Reading a nanobody interface on PqqD

The nanobody in these problems covers a surface where helices meet the edge of a strand, offering exposed backbone, a hydrophobic patch and several acidic side chains. The target is coenzyme PQQ synthesis protein D (PqqD) from Methanobacterium, possibly a single domain of it. All structures and binding effects here are inferred by computation, and none has been measured.

Target sequence: MSIKLSESSVICLSNKSISCNLDDEVVILGLDDGLYYGLDSVGAFVWDLIKEPVAVGEILENISNEYEDVPNTFKKDLMIFLDELLEKGLIEVRE

Starting nanobody: QVQLVEYGGGSVQAGGYLRLSCVASGSISDLYAIGWYRQAPGKERELVASISPFVGGAYADSVKGRFTISRDNAKNTVYLQMNSLKPEDTAVYYCAANRSPYDPPDYWGQGTQVTVSS

Backbone model:
């Protein structure tokens, strides 16, 4: 499988996950796989943006506005992260 | 090529603790995720904990709250702190890494035995 999302893709949280905030982290229970995911602070920031439908390009823009020294691998890592969430059913693409 | 070497296995009594280390070497810049799997006698290997971009720790339900995965990038080392150990945690623990989130781990360590006696 490969990355299925583009910057124009609009995504939001699916109903197959339960999450809560723990300080700067988000803890997610994946209902399909039964795993507990602890997102780091940047991951939690991204997760909060997805609570409402949002284009991937808007996520990238919000990151660049919030953080100064964004690594040059960030976009690649973000696209992989979002695609993993999509494959695991934790997020979904809006039409 | 990536090499993964585990350290820190051993025997402890229930309620005890151990800290496992996994030292990675080689072409490690290509890795997406690194973590720990375990296999008890007669059972399939199962994911215990992993680290990947934006995810500081993903945990199996059976170890959540007792085990903590962490990483020291300067040492290319991933740790598994195992607290409140139970006899059910007895297994061979493997460090494993994958280049892609879509595939099973590409690289495996040789494993380290953890034995928890009651």
């Amino acid at each position: 499988m490969s990355i299925k999302l583009s910057e124009s893709s609009v995504i939001c949280l699916s109903n197959k996950s339960i999450s809560c905030n723990l300080d700067d982290e988000v803890v997610i229970l994946g209902l399909d796989d039964g795993l507990y995911y602890g997102l780091d602070s940047v991951g939690a920031f991204v997760w909060d943006l997805i609570k409402e439908p949002v284009a991937v390009g808007e996520i990238l823009e919000n990151i660049s506005n919030e953080y100064e020294d964004v690594p040059n691998t960030f976009k690649k890592d973000l696209m992989i992260f979002l695609d993993e969430l999509l494959e695991k059913g934790l997020i979904e693409v809006r039409e | 090529q990536v090499q993964l070497v585990e350290y820190g296995g051993g025997s402890v009594q229930a309620g005890g603790y151990l800290r496992l280390s996994c030292v990675a070497s080689g072409s490690i810049s290509d890795l997406y995720a690194i973590g720990w799997y375990r296999q008890a006698p007669g059972k399939e290997r199962e994911l215990v904990a992993s680290i990947s971009p934006f995810v500081g720790g993903a945990y199996a339900d059976s170890v959540k709250g007792r085990f903590t995965i962490s990483r020291d990038n300067a040492k290319n080392t991933v740790y598994l702190q195992m607290n409140s150990l139970k006899p059910e945690d007895t297994a061979v623990y493997y460090c494993a890494a994958n280049r892609s989130p879509y595939d099973p781990p590409d690289y495996w360590g040789q494993g380290t035995q953890v034995t928890v006696s009651s």

Residues are numbered sequentially along each chain, without an antibody numbering scheme. The binder's CDR2 loop runs along the target strand, making backbone hydrogen bonds to Y36, G38 and D40. CDR1 and CDR3 meet the target helix carrying I80, D83 and E84, while the framework touches target L35 and Y36. Each mutant is made from the running best and compared with it, beginning with the starting design.

What does F to M at position 54, in CDR2, do?

Prediction: The mutant ranks lower. Binder F54 hydrogen-bonds to the backbone of target D40 and rests its ring among V42, G43, F74, D77, L78 and F81. With M54, the model finds no reliable binding pose. Methionine is also hydrophobic, but its flexible chain may fill this pocket less well.

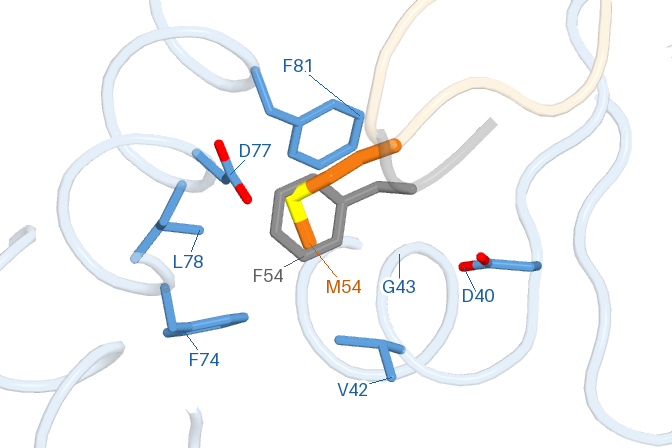
F to M at position 54 near target D40, V42, F74 and F81, with the old side chain gray, the new one orange and target residues blue. Only one of the repeated predictions is pictured each time, with dashes for its possible hydrogen bonds; the text follows the consensus of the predictions, so the two can differ.

How does G to A at position 57, also in CDR2, fare?

Prediction: Binding is predicted to be greatly impaired. Binder G57 pairs its backbone with target G38, and the alanine mutant has no dependable placement. Glycine permits close approach and unusual backbone angles, so even a methyl group may disturb the pairing.

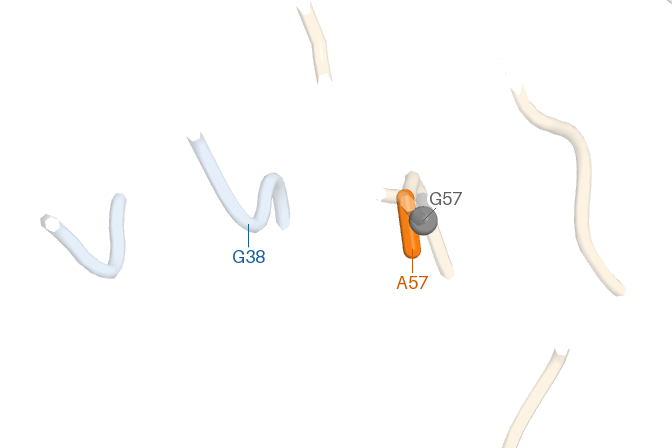
G to A at position 57, beside target G38.

What follows from F to K at position 54?

Prediction: This is a large predicted loss. The binder's ring contacts with target V42, F74, L78 and F81 give way to an uncertain pose. Burying a charge in that largely nonpolar pocket is probably costly, even with target D77 nearby.

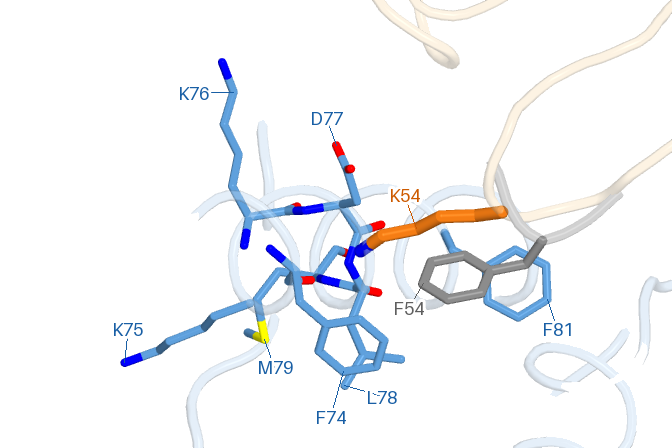
F to K at position 54, laid onto the earlier pose, near target F74, D77, L78 and F81.

And V to I at position 55, the next residue in CDR2?

Prediction: The modelled interface improves. Binder V55 touches target F81, while I55 keeps that contact and also reaches target Y37. The extra carbon seems to let it bridge the aromatic rings of strand and helix. I55 joins the running best.

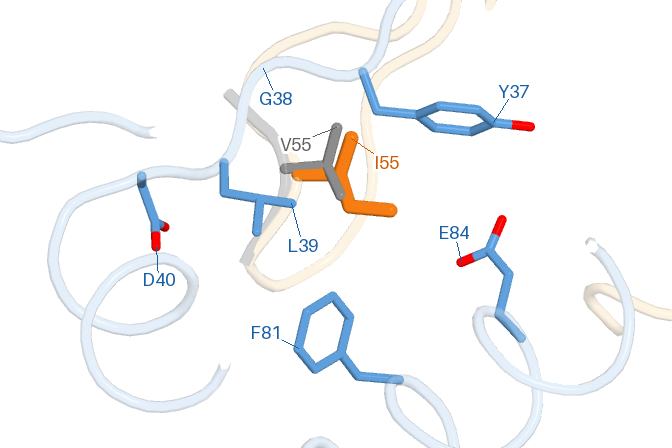
V to I at position 55, near target Y37 and F81.

What is the effect of F to Y at position 54?

Prediction: The mutant ranks higher, and Y54 is carried forward. It keeps the backbone bond to target D40 and the contacts with V42, G43, D77, L78 and F81, but loses F74. A ring appears to suit the pocket, though the contacts do not explain the gain, since the hydroxyl has no identified partner.

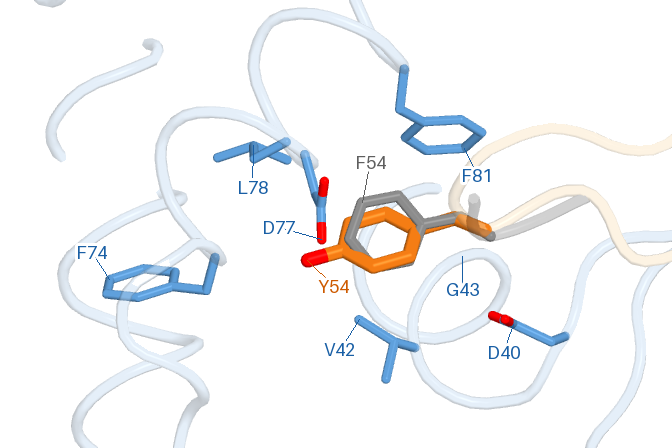
F to Y at position 54, among target D40, V42, F74, L78 and F81.

How does the model respond to S to R at position 100, in CDR3?

Prediction: The mutant is far less likely to bind, by the model. Binder S100 has no persistent contact with the target, yet with R100 the complex cannot be placed reliably. No lost contact accounts for this, though the long, charged side chain might crowd the interface or reshape the loop.

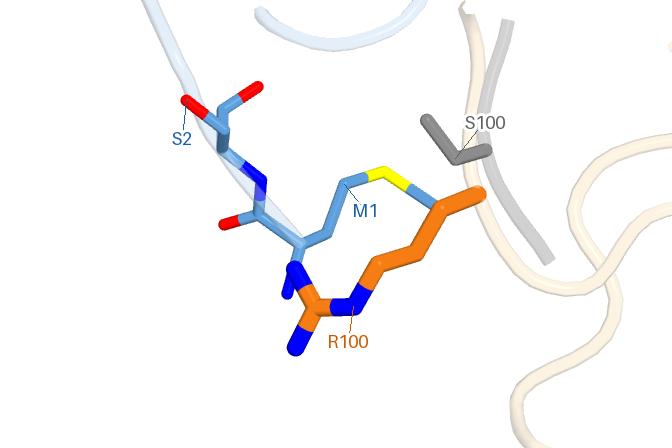
S to R at position 100, laid onto the earlier pose, near target M1 and S2.

What happens with Y to L at position 54?

Prediction: The modelled interface deteriorates sharply. Of the contacts binder Y54 makes, L54 retains only target F81, and the backbone bond to D40 goes too. In this setting, the smaller side chain apparently fails to hold the loop in the pocket.

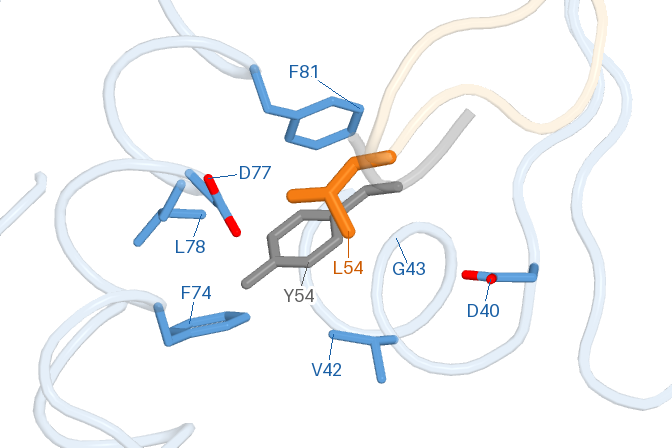
Y to L at position 54, with target D40, V42, L78 and F81.

Where does Y to W at position 102, in CDR3, leave the design?

Prediction: It ranks far lower. Binder Y102 lies against target S2, D83 and E87 and hydrogen-bonds to D83, whereas W102 yields no trustworthy pose. The bulkier ring system may not fit this polar edge.

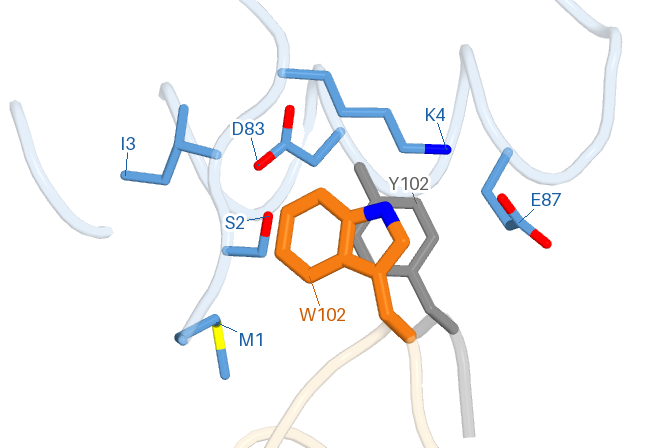
Y to W at position 102, laid onto the earlier pose, near target S2, D83 and E87.

What comes of combining S to A at position 29 and Y to F at position 32, both in CDR1, with Y to L at position 54?

Prediction: A large loss is predicted. Binder A29 gives up serine's faint contact with target K76. F32 still touches target I80 and E84, but lacks the hydroxyl to hydrogen-bond to E84. L54 again holds only target F81. That edit is already a heavy predicted loss alone, and the CDR1 edits do not rescue it.

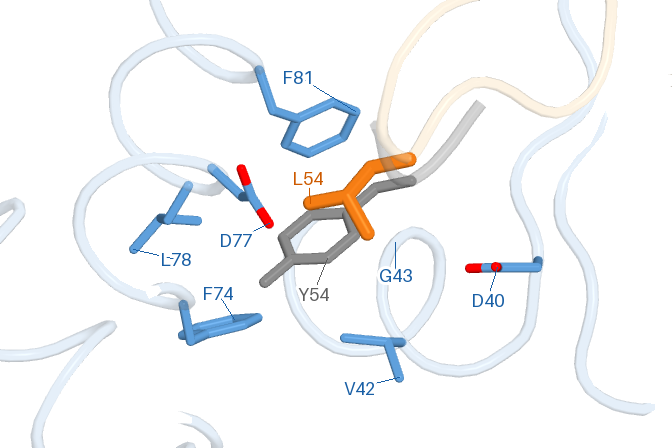
Y to L at position 54 in this combination, with target D40, V42 and F81.

What about S to A at position 29, Y to L at position 54 and S to R at position 100?

Prediction: The mutant ranks much lower. No credible pose remains to preserve the binder's pocket contacts or its brush with target K76. L54 and R100 each rank far lower alone, so the result says little about A29.

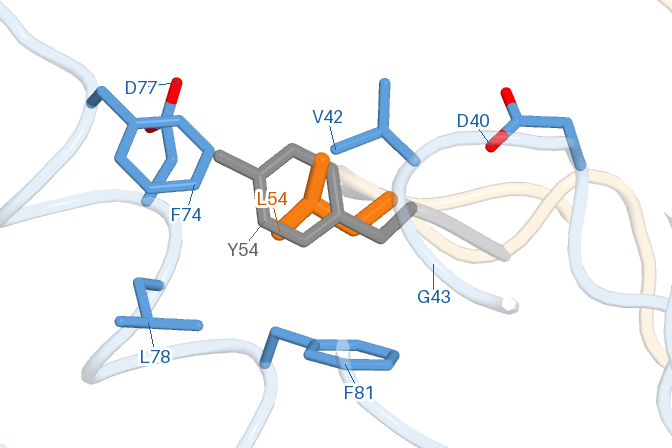
Y to L at position 54 in this mutant, with target D40, F74 and F81.

How do Y to H at position 32, Y to G at position 54 and G to T at position 57 act together?

Prediction: They are predicted to impair binding severely. Binder H32 keeps the hydrogen bond to target E84 but loses I80. G54 has no side chain for the pocket, and the backbones of binder G54 and I55 now bond to target E84. I55 trades target F81 for L85, while binder G56 loses its bond to target G38 and binder P101 its contact with E84. T57 still pairs with target G38, so glycine is not essential for that bond. The loop seems to have shifted, and no single edit can be blamed.

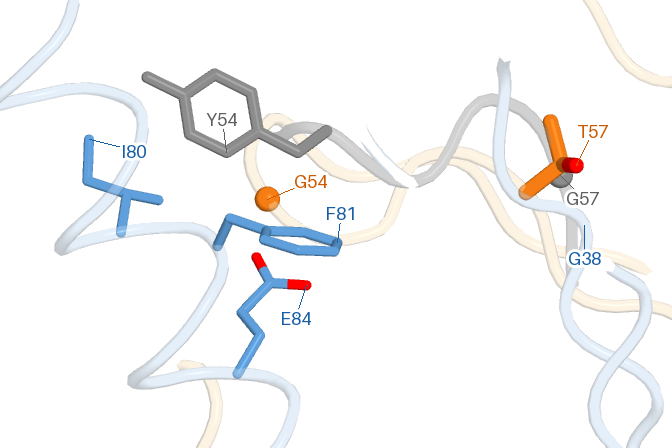
Y to G at position 54 and G to T at position 57, with the old binder laid onto the new pose, near target G38, I80, F81 and E84.

What results from Y to F at position 32, Y to L at position 54 and G to K at position 56, in CDR2?

Prediction: The mutant ranks higher, and all three edits enter the running best. Binder F32 keeps target I80 and lets go of E84. K56 preserves the backbone bond to target G38, adds a salt bridge with E25 and lies against L39. L54 now holds the bond to target D40 and touches V42, G43, F74, L78 and F81.

The earlier mutant with F32 and L54 lacks these pocket contacts, apart from F81. Lysine may steady the loop enough for leucine to settle in, but that mutant also carries A29, so the comparison does not isolate K56.

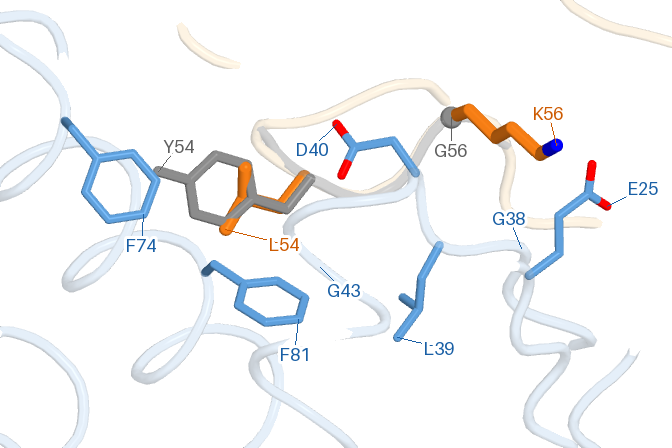
Y to L at position 54 and G to K at position 56, near target E25, G38, L39, D40 and F81.

What does K to I at position 56 change?

Prediction: The mutant is much less likely to bind, by the model. Binder I56 keeps the backbone bond to target G38 and touches G38 and D40, but the E25 salt bridge and L39 contact disappear. This suggests that lysine's charge and reach matter in this design, although isoleucine's branching may also sit poorly here.

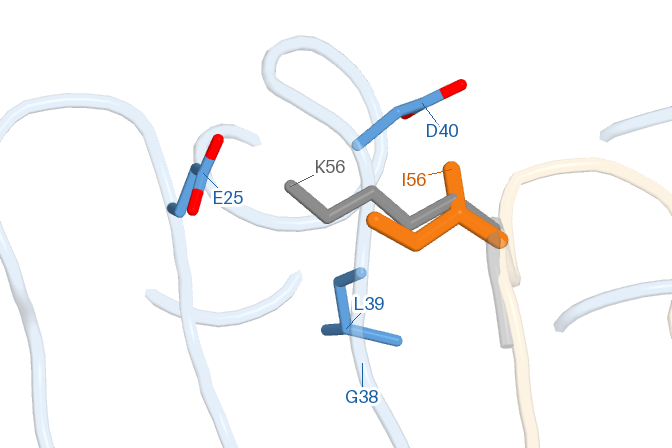
K to I at position 56, with target E25, G38, L39 and D40.

How does Y to Q at position 102 compare?

Prediction: The ranking is essentially unchanged, and the running best keeps Y102. Tyrosine touches target S2 and D83 and hydrogen-bonds to D83. Glutamine instead hydrogen-bonds to S2 and touches E87. One set of polar contacts seems able to replace the other, so a ring is not required.

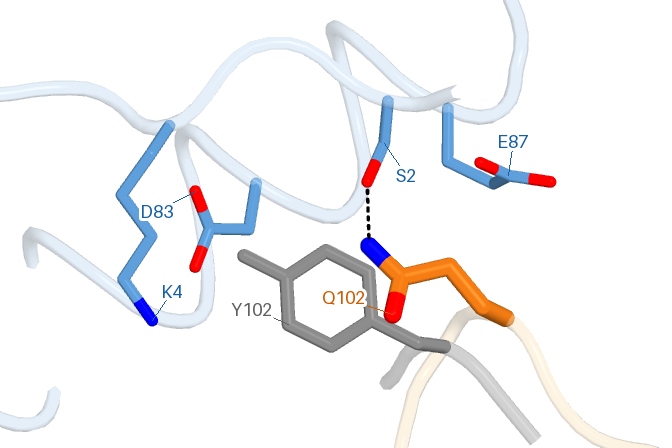
Y to Q at position 102, among target S2, K4, D83 and E87.

What is expected of S to G at position 52, in CDR2?

Prediction: The modelled interface deteriorates. Binder S52 hydrogen-bonds to target E84, while G52 makes no lasting contact, and binder I55 also loses target Y37. The serine probably both grips the helix and helps position the loop.

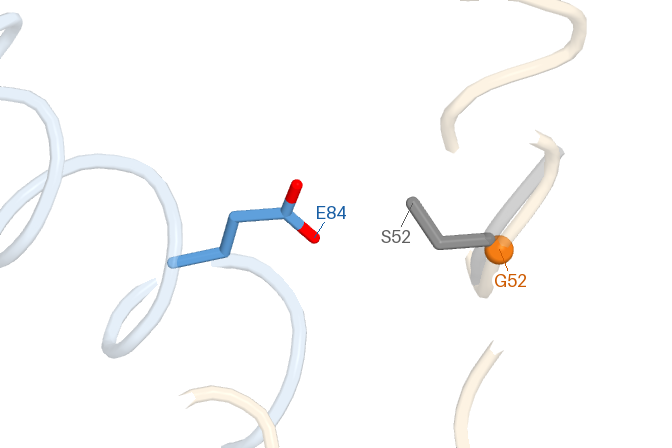
S to G at position 52, beside target E84.

How does L to V at position 31, in CDR1, turn out?

Prediction: This is a predicted gain, and V31 is kept. Neither binder residue has a stable contact with the target, so the contacts offer no explanation. An indirect effect on loop shape is possible.

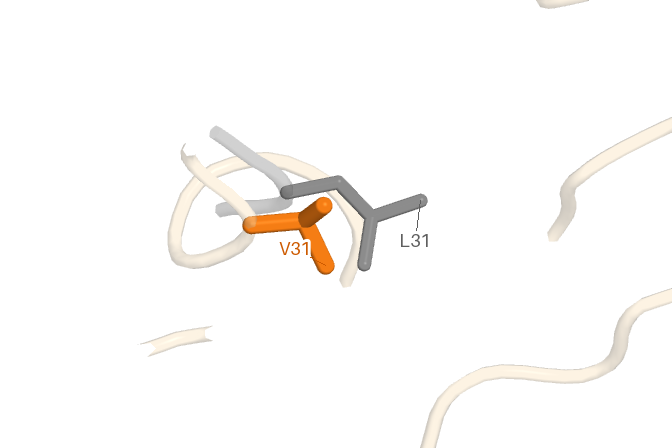
L to V at position 31, with no target residue close enough to be drawn.

That mutant is the overall best. It carries V31, F32, L54, I55 and K56, ranks far higher than the starting design, and has a confidently modelled interface.

Final nanobody: QVQLVEYGGGSVQAGGYLRLSCVASGSISDVFAIGWYRQAPGKERELVASISPLIKGAYADSVKGRFTISRDNAKNTVYLQMNSLKPEDTAVYYCAANRSPYDPPDYWGQGTQVTVSS

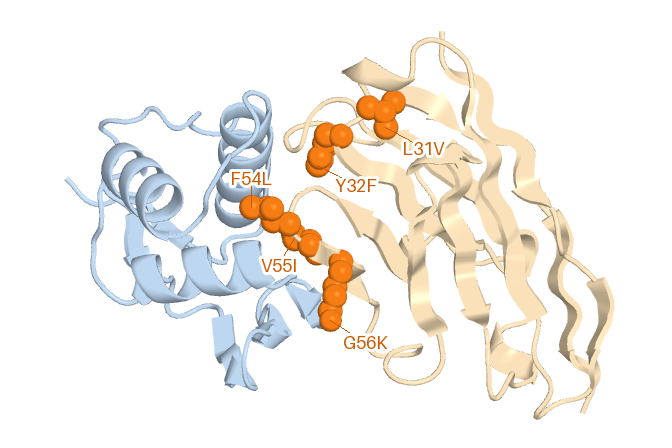
The final complex, with the target pale blue, the binder pale orange and side chains that differ from the start as orange spheres.

The predictions favor a binder whose CDR2 pairs with the backbone of target Y36, G38 and D40 and fills the pocket around V42, F74, L78 and F81. Binder position 54 wants a largely nonpolar side chain: tyrosine ranks above phenylalanine, while leucine is favored only in the combination with F32 and K56. The model also prefers isoleucine at 55 to span target Y37 and F81, lysine at 56 to reach target E25, glycine at 57, and serine at 52 to bond to target E84. At the margins, it accepts a ring at binder position 32 against target I80 and either tyrosine or glutamine at 102, and it prefers valine to leucine at 31.

The binder edits it disfavors are methionine or lysine at 54, isoleucine at 56, alanine at 57, glycine at 52, arginine at 100 and tryptophan at 102. Leucine at 54 shows why each of these preferences holds only for the surrounding sequence in which it is modelled.